How does a binder grip a surface where greasy side chains lie among charged ones? This site on the UPF0102 protein SAMN05444166_5756 mixes leucine and methionine with arginine, glutamate and exposed loop backbone, and the binder facing it is a nanobody. Every structure, gain, loss and tie described here is a computational estimate rather than a measurement.

Target sequence: MNPIVRAALNRLLGSRGERHAARYLREQGFRILAKGYRTPLGEIDLIARDGDVLVFVEVKSRRQGQPAEAVTLEKQRRLTMAALQFLARHRLLENQQARFDVVAIVWPDDRKAPTVEHFRNAFEAVGRGQMFR

Starting nanobody: DVQLVESGGGLVQAGGSLRLSCAASGFTIIAYFMYWGRQAPGKGREWVSGIFGSGGNTAYASSVKGRFTISRDNAKNTLYLQMNNLKPEDTALYYCARAEVEENRFSSYWGQGTQVTVSS

Co-folded model of the target and the binder:
């Protein structure tokens, strides 16, 4: 496959992946609070509630046969920063249970239904230096 | 022991400026998400501005963006809030805070606050 065409398809799959992840989470009983939450400190693909727990979700999309990519430490740090800003802005940074999940959307072929892999507690909050004891 | 001590509040006329300070001890502020909140009489606490990372990434509430500037002095272990073009609506007790995370529990350590009163 032409590398330019592959890059364009990956971007399209990313957009479709986020929509599918939100649908999946609703089907699992989550309540979606925000999509594409952007801050100067970072961006979060989905924010949801699983009961009383806030869930900050990173969505990953790939085609079947491509290797899965881990969430890098730098991305984990930026997600943590954006989550802290969200909690602070909404007065939830006082005693709030929260976690980071990864939802991977794997596309077997064009136009076929994807498979969903949901990794609860995929990583813990991270900071630079001594932030998180 | 962790301690946050705010200062620099006071009475100022609308349009004026103040610089708040938050002296930290017991930890190094550069390693943490540090932020300012405020509480007007009879209201809940409102997020104002935050700073994080060695590069000093900053964020602001829409009500203060362009008027307030958060900064820090790592050598003095002190967080600042420069407040310009103050309005009566900015009247509040201003707190600095350090974000805390222990596994899945998110919370804050707050200072005692410093009063800012803006007269019309």
């Amino acid at each position: 496959m032409n590398p330019i065409v592959r890059a364009a398809l990956n971007r399209l799959l990313g957009s479709r992946g986020e929509r599918h992840a939100a649908r999946y989470l609703r089907e699992q009983g989550f309540r979606i609070l925000a999509k594409g939450y952007r801050t100067p400190l970072g961006e979060i693909d989905l924010i949801a509630r699983d009961g009383d727990v806030l869930v900050f979700v990173e969505v990953k999309s790939r085609r079947q046969g491509q290797p899965a990519e881990a969430v890098t430490l730098e991305k984990q740090r930026r997600l943590t920063m954006a989550a802290l800003q969200f909690l602070a802005r909404h007065r939830l940074l006082e005693n709030q249970q929260a976690r980071f999940d990864v939802v991977a959307i794997v596309w077997p072929d064009d136009r076929k239904a994807p498979t969903v892999e949901h990794f609860r507690n995929a990583f813990e909050a991270v900071g630079r230096g001594q932030m998180f004891r | 022991d962790v301690q946050l001590v705010e200062s620099g509040g006071g009475l100022v006329q609308a349009g004026g400026s103040l610089r708040l300070s938050c002296a930290a001890s017991g930890f190094t502020i550069i390693a943490y998400f540090m932020y300012w909140g405020r509480q007007a009489p009879g209201k809940g606490r409102e997020w104002v501005s935050g700073i994080f990372g060695s590069g000093g990434n900053t964020a602001y509430a829409s009500s203060v963006k362009g008027r307030f500037t958060i900064s820090r002095d790592n050598a003095k272990n002190t967080l600042y809030l420069q407040m310009n073009n103050l309005k009566p609506e900015d009247t509040a007790l201003y707190y600095c805070a350090r974000a805390e995370v222990e596994e899945n529990r998110f919370s804050s350590y707050w200072g005692q606050g410093t009063q800012v009163t803006v007269s019309s």

Numbering is sequential along each chain, without an antibody scheme. Each trial mutates the template, meaning the best nanobody so far.

Q: Could you check whether F52R+S108T gives the target a stronger predicted partner than the starting template?

A: No, an equivalent one, so the template stays. In CDR2, R52 rests against target M81 as F52 does. It adds a salt bridge to target E74 but also approaches the positive R77, and these effects may cancel. In CDR3, T108 preserves the serine's hydrogen bonds to the backbone of target L93.

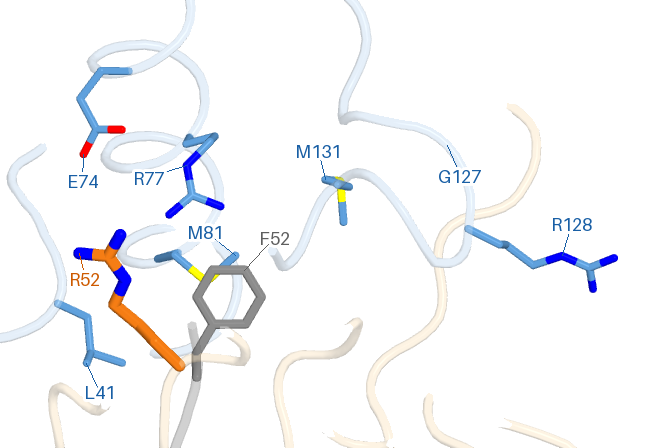
F52R near target E74, R77 and M81, with the old side chain gray, the new one orange and target residues blue. In every panel, a dashed line is a polar contact in that particular model; some don't hold up in repeat predictions, and the text doesn't count them.

Q: Is the target expected to be held more firmly with F33Y+N57V+F106K?

A: No, far less firmly, and the variant has no reliable pose. In the template, F33 in CDR1 touches target L84, N57 in CDR2 grazes P40 and L41, and F106 in CDR3 nestles among L84, L87, L93 and A98. A charged lysine in that greasy pocket is a plausible cause, though this trial cannot separate the mutations.

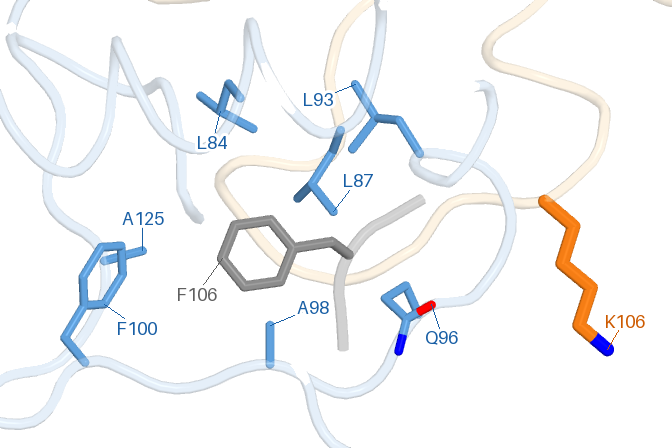
F106K laid onto the template's pose, among target L84, L87, L93 and A98.

Q: Would you keep the F106T variant or drop it?

A: Drop it; predicted binding suffers greatly, and no trustworthy pose emerges. This trial isolates binder position 106. Threonine could in principle keep the backbone hydrogen bonds to target N95 and Q96, so the likelier problem is that it is too small and polar to replace a ring among leucines.

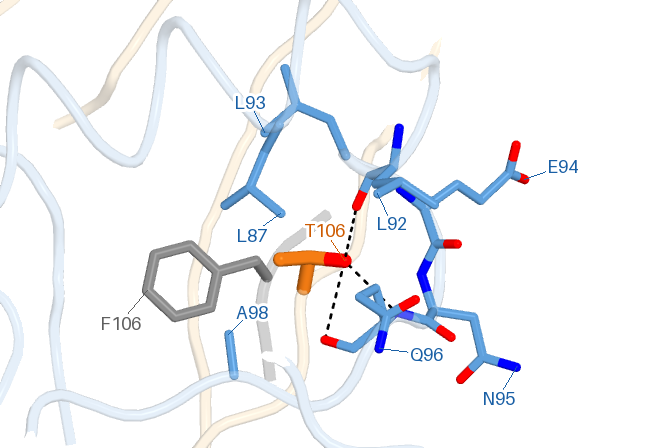
F106T with target L87, L93, N95, Q96 and A98.

Q: Does N57F+V101M give the target a stronger predicted partner than the template?

A: No, a weaker one. Binder F57 turns the asparagine's glancing touch on target L41 into packing, while M101 in CDR3 meets target A125 as valine does. These contacts do not explain the loss, and neither mutation can be singled out.

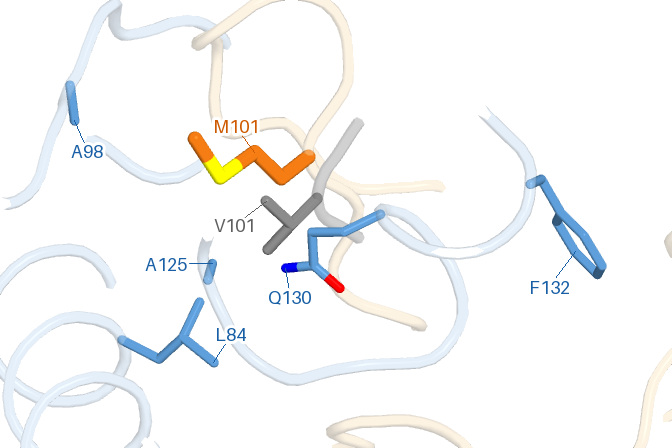
V101M with target A98, A125 and F132.

Q: I'm curious: does A31W leave the target bound more firmly in the prediction?

A: Yes, more firmly, and this variant becomes the template. In CDR1, alanine touches only target G129, whereas tryptophan also reaches R128. The broad indole ring probably helps by covering more of this target loop. Elsewhere, the binder's framework residue W110 gains a hydrogen bond to target E94.

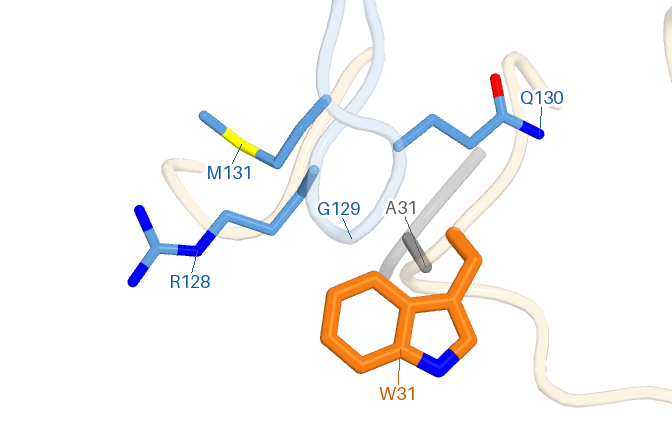
A31W beside target R128, G129, Q130 and M131.

Q: Would you keep or drop R105I+S107D?

A: Drop it; modelled binding suffers badly. In CDR3, I105 retains the arginine's contact with target N95 but loses Q97. Binder D107 stays against target E94 and adds a hydrogen bond to the N95 backbone. The pose shifts, parting binder W31 from target R128 and breaking hydrogen bonds to target N121 and E94. An acid beside E94 may be unwelcome, but either mutation could be responsible.

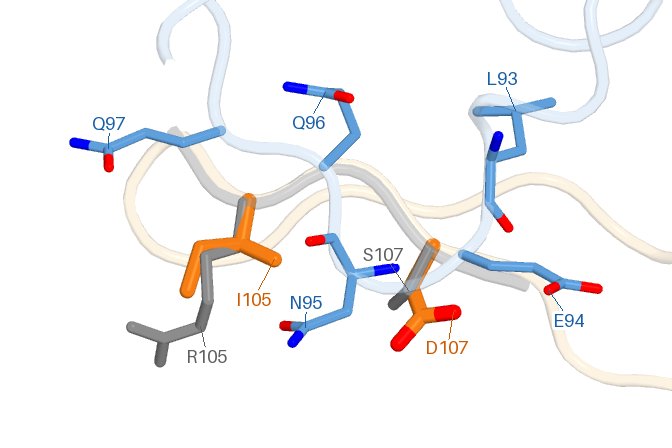
R105I+S107D along target E94, N95 and Q97.

Q: Could you check whether F52Y+N57E+E103N makes a stronger predicted partner?

A: Yes, a stronger partner, and all three mutations enter the template. Binder Y52 extends its packing from target M81 to L41 and L84, and hydrogen-bonds to the M81 backbone. Binder E57 keeps the asparagine's contact with M81, adds L41 and forms a salt bridge with target R77. CDR3 position 103 only brushes target Q97 either way. Fuller packing and matched charges in CDR2 plausibly supply the gain, although no mutation is isolated.

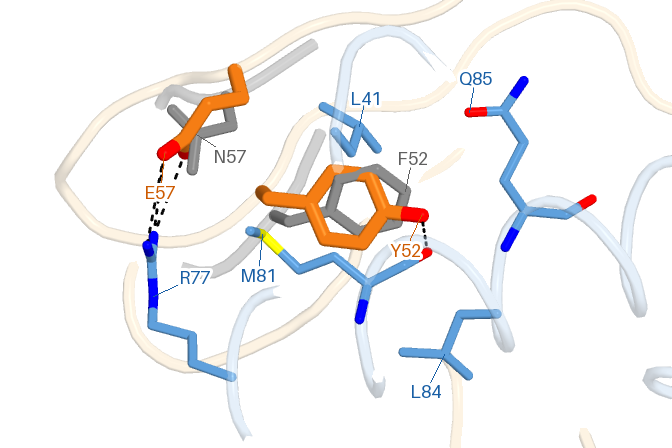
F52Y+N57E facing target L41, R77, M81 and L84.

Q: Is the target predicted to be bound more firmly after V101T+N104S?

A: No, much less firmly. In CDR3, S104 keeps the backbone pairing with target A98 but loses the asparagine's hydrogen bond to N121. Binder T101 presses on target A125, which valine only skims here. The missing bond or a hydroxyl in nonpolar surroundings could account for the decline, which comes despite new contacts elsewhere.

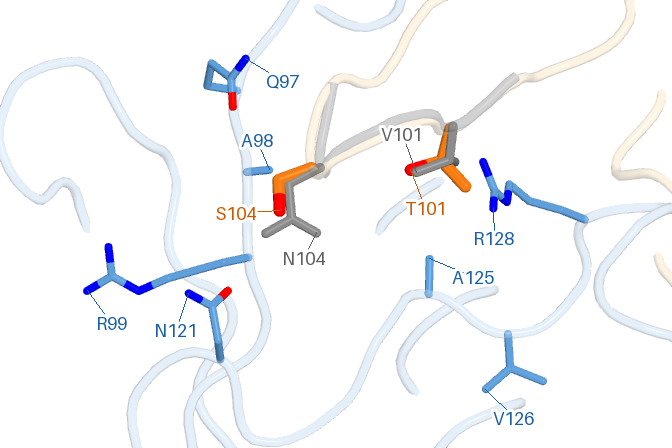
V101T+N104S near target A98, N121 and A125.

Q: On the current template, would you keep F106T or drop it?

A: Drop it; computed binding again falls sharply. This time there is a pose to inspect. Binder T106 retains backbone pairing with target N95 and Q96, still touches L87 and L93, and even adds hydrogen bonds to the L92 and Q96 backbone. However, it no longer reaches L84 or A98. Extra polar bonds apparently cannot make up for a poorly filled pocket.

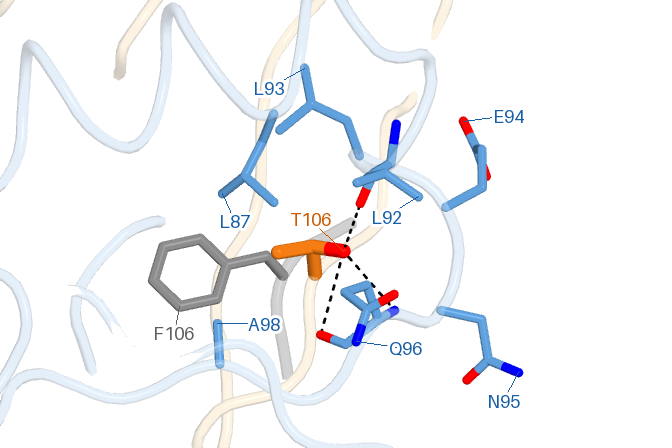
F106T amid target L87, L92, L93, N95 and Q96.

Q: Is T58F+F106L expected to give the target a stronger partner?

A: No, a far weaker one, which cannot be placed on the target with confidence. In the template, T58 in CDR2 hardly meets target L41, while F106 fills the leucine-lined pocket. Leucine at 106 is still greasy, so the result suggests that size and flatness matter too, though the bulky F58 may share the blame.

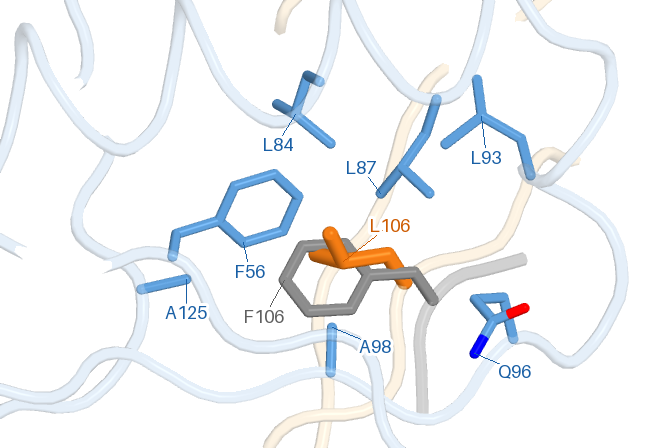
F106L among target L84, L87, L93 and A98.

Q: I'd appreciate your insight: does Y32G+F33Y leave the target more firmly bound in the model?

A: No, about as firmly, and the template is unchanged. Binder Y32 lies at the fringe, just grazing target M131 and F132, and glycine still grazes M131, so that ring seems dispensable. Binder Y33 keeps target L84 but gives up L93. Nearby, binder Y35 gains contact with target A88, perhaps compensating.

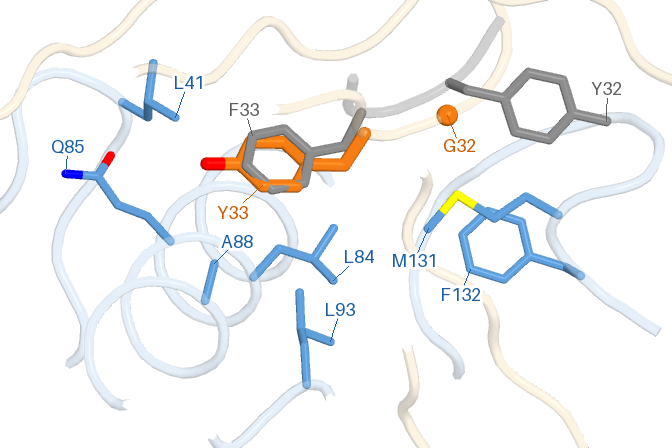
Y32G+F33Y with target L84, L93, M131 and F132.

Q: Is F33V a variant to keep or to drop?

A: Drop it; predicted binding suffers heavily. Binder V33 still meets target L84 but falls short of L93. In CDR2, Y52 also loses target L84, and E57 loses M81. The phenylalanine therefore seems both to span the target's leucines and to support its own neighbours, which a short, branched side chain does poorly.

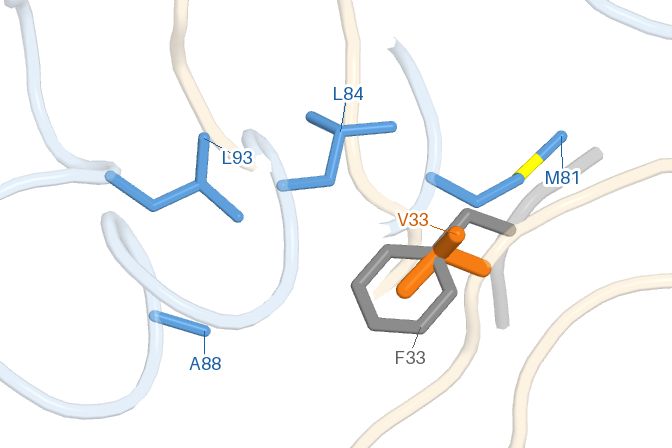
F33V opposite target M81, L84, A88 and L93.

Q: Could you check whether Y52F+N104R offers the target a stronger predicted partner?

A: Yes, a stronger one, and it becomes the template. Binder F52 gives up the tyrosine's hydrogen bond yet still covers target L41, M81 and L84. Binder R104 keeps the bonds to target A98 and N121, lies against N121 and adds a salt bridge to E124. That charge pair is the likeliest source of the gain, although the mutations are tested only together.

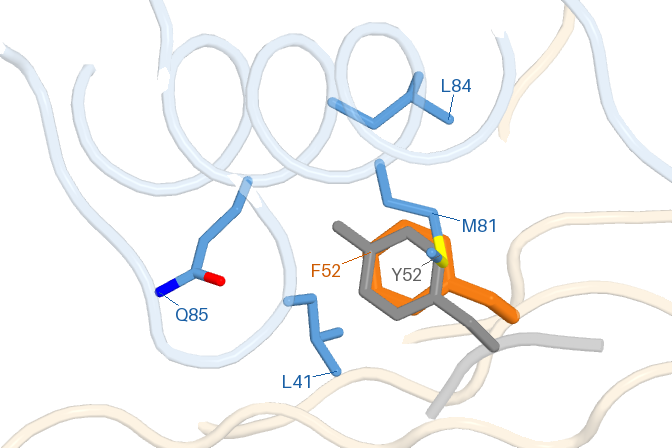
Y52F against target L41, M81, L84 and Q85.

Q: Does I30W+F52T+S108I leave the target bound more firmly, as computed?

A: No, far less firmly, with no dependable pose. In the template, I30 in CDR1 has no consistent target contact, F52 covers the patch around target M81, and S108 bonds to the backbone of target L93. Threonine would cover less of that patch, and isoleucine lacks the serine's hydroxyl, but any of the three mutations could contribute.

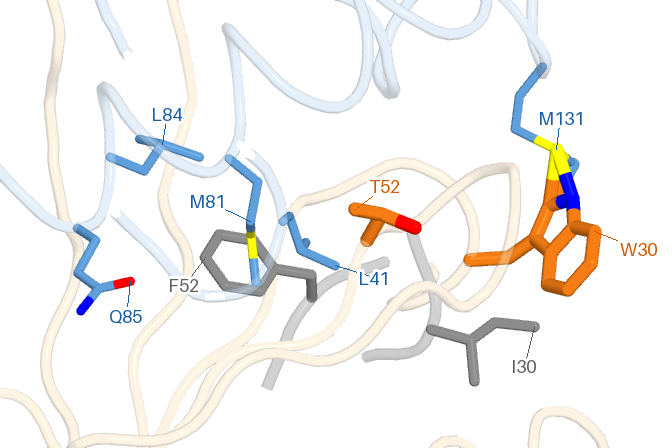
I30W+F52T with target L41, M81, L84 and M131.

Q: Would you keep the F52I+N103L variant or drop it?

A: Drop it; expected binding is much poorer. Binder I52 holds target L41 and M81 but loses L84, and nearby E57 loses both its salt bridge to target R77 and its contact with M81. Binder position 103 merely trades a faint touch on target Q97 for one on E124. Disturbed CDR2 packing thus looks the more probable cause.

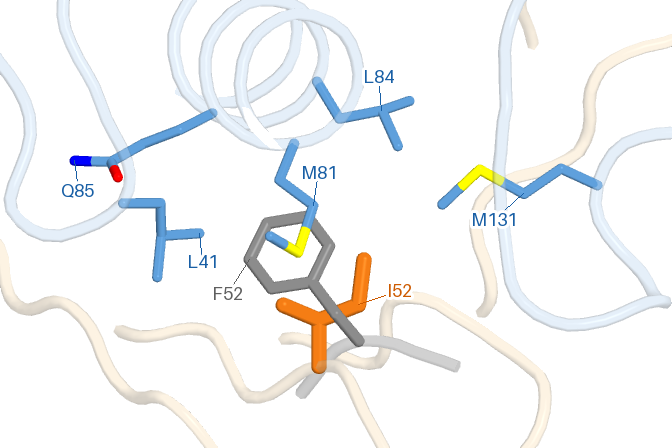
F52I beside target L41, M81, L84 and Q85.

Q: Is V101Q predicted to give the target a stronger partner than the template?

A: No, a much weaker one. Binder V101 sits against target F132 in this template, whereas glutamine loses that contact and only skims A98 and A125. The hydrogen bond from binder W110 to target E94 also disappears. A longer, polar side chain probably pays to shed water here and gets little in return.

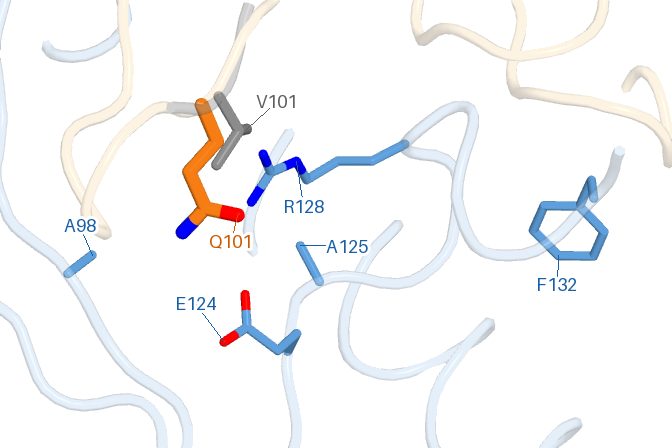
V101Q near target A98, A125 and F132.

Q: I'm curious: does F33Y alone leave the target more firmly bound in the prediction?

A: No, less firmly. Binder Y33 again keeps target L84 and loses L93, while binder A59 parts from target Q85 and W110 loses its bond to E94. The hydroxyl seems an awkward fit on this greasy surface. Since the same mutation ties when paired with Y32G on an earlier template, its cost probably depends on context.

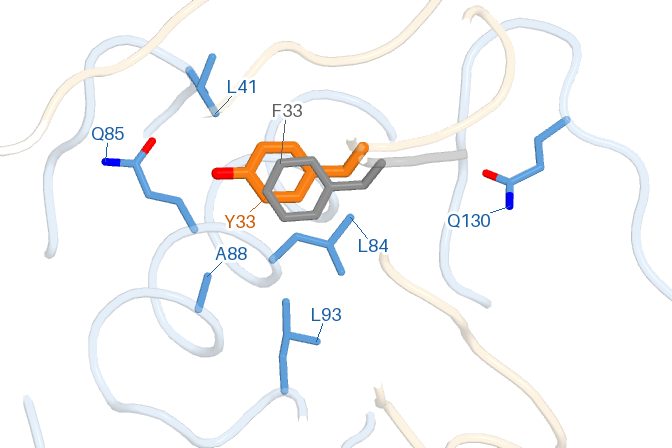
F33Y facing target L84, Q85, A88 and L93.

The best design overall comes from the Y52F+N104R trial. It differs from the start by A31W+N57E+E103N+N104R, with position 52 back at phenylalanine. It is predicted to bind far better than the starting nanobody, and its interface is modelled with confidence.

Final nanobody: DVQLVESGGGLVQAGGSLRLSCAASGFTIIWYFMYWGRQAPGKGREWVSGIFGSGGETAYASSVKGRFTISRDNAKNTLYLQMNNLKPEDTALYYCARAEVENRRFSSYWGQGTQVTVSS

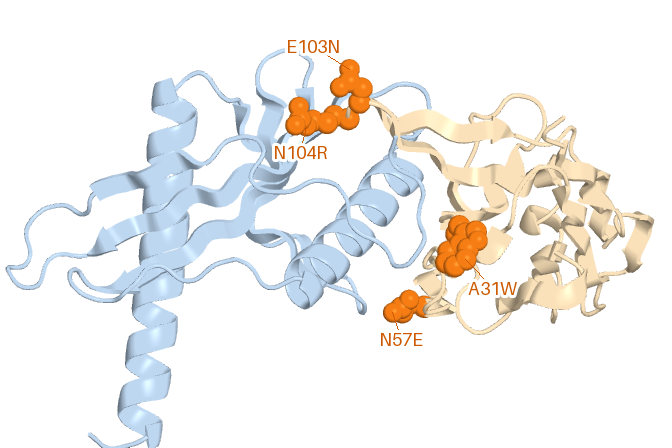
The whole final complex, with the target pale blue, the binder pale orange and side chains that differ from the start shown as orange spheres.

For this target, the predictions favor an aromatic core bordered by complementary charges. Binder F106 fills the pocket formed by target L84, L87, L93 and A98, and every variant that replaces it fares far worse. Binder F33 spans target L84 and L93, where tyrosine is at best tolerated and valine is very costly. Position 52 does well with phenylalanine or tyrosine over target L41, M81 and L84. Arginine there appears in a tie, while threonine and isoleucine appear only in much poorer combinations.

Around that core, the predictions favor tryptophan at binder position 31 beside target G129, and a compact, nonpolar valine at 101. They also favor designs pairing binder E57 with target R77 and binder R104 with target E124, though each arrives alongside other mutations. CDR3 positions 104, 106 and 108 pair their backbones with the target's stretch from L93 to A98, an arrangement worth preserving. The changes to avoid are shrinking the core rings, making positions 101 or 106 polar, and combining the loss of binder R105 with an acid next to target E94.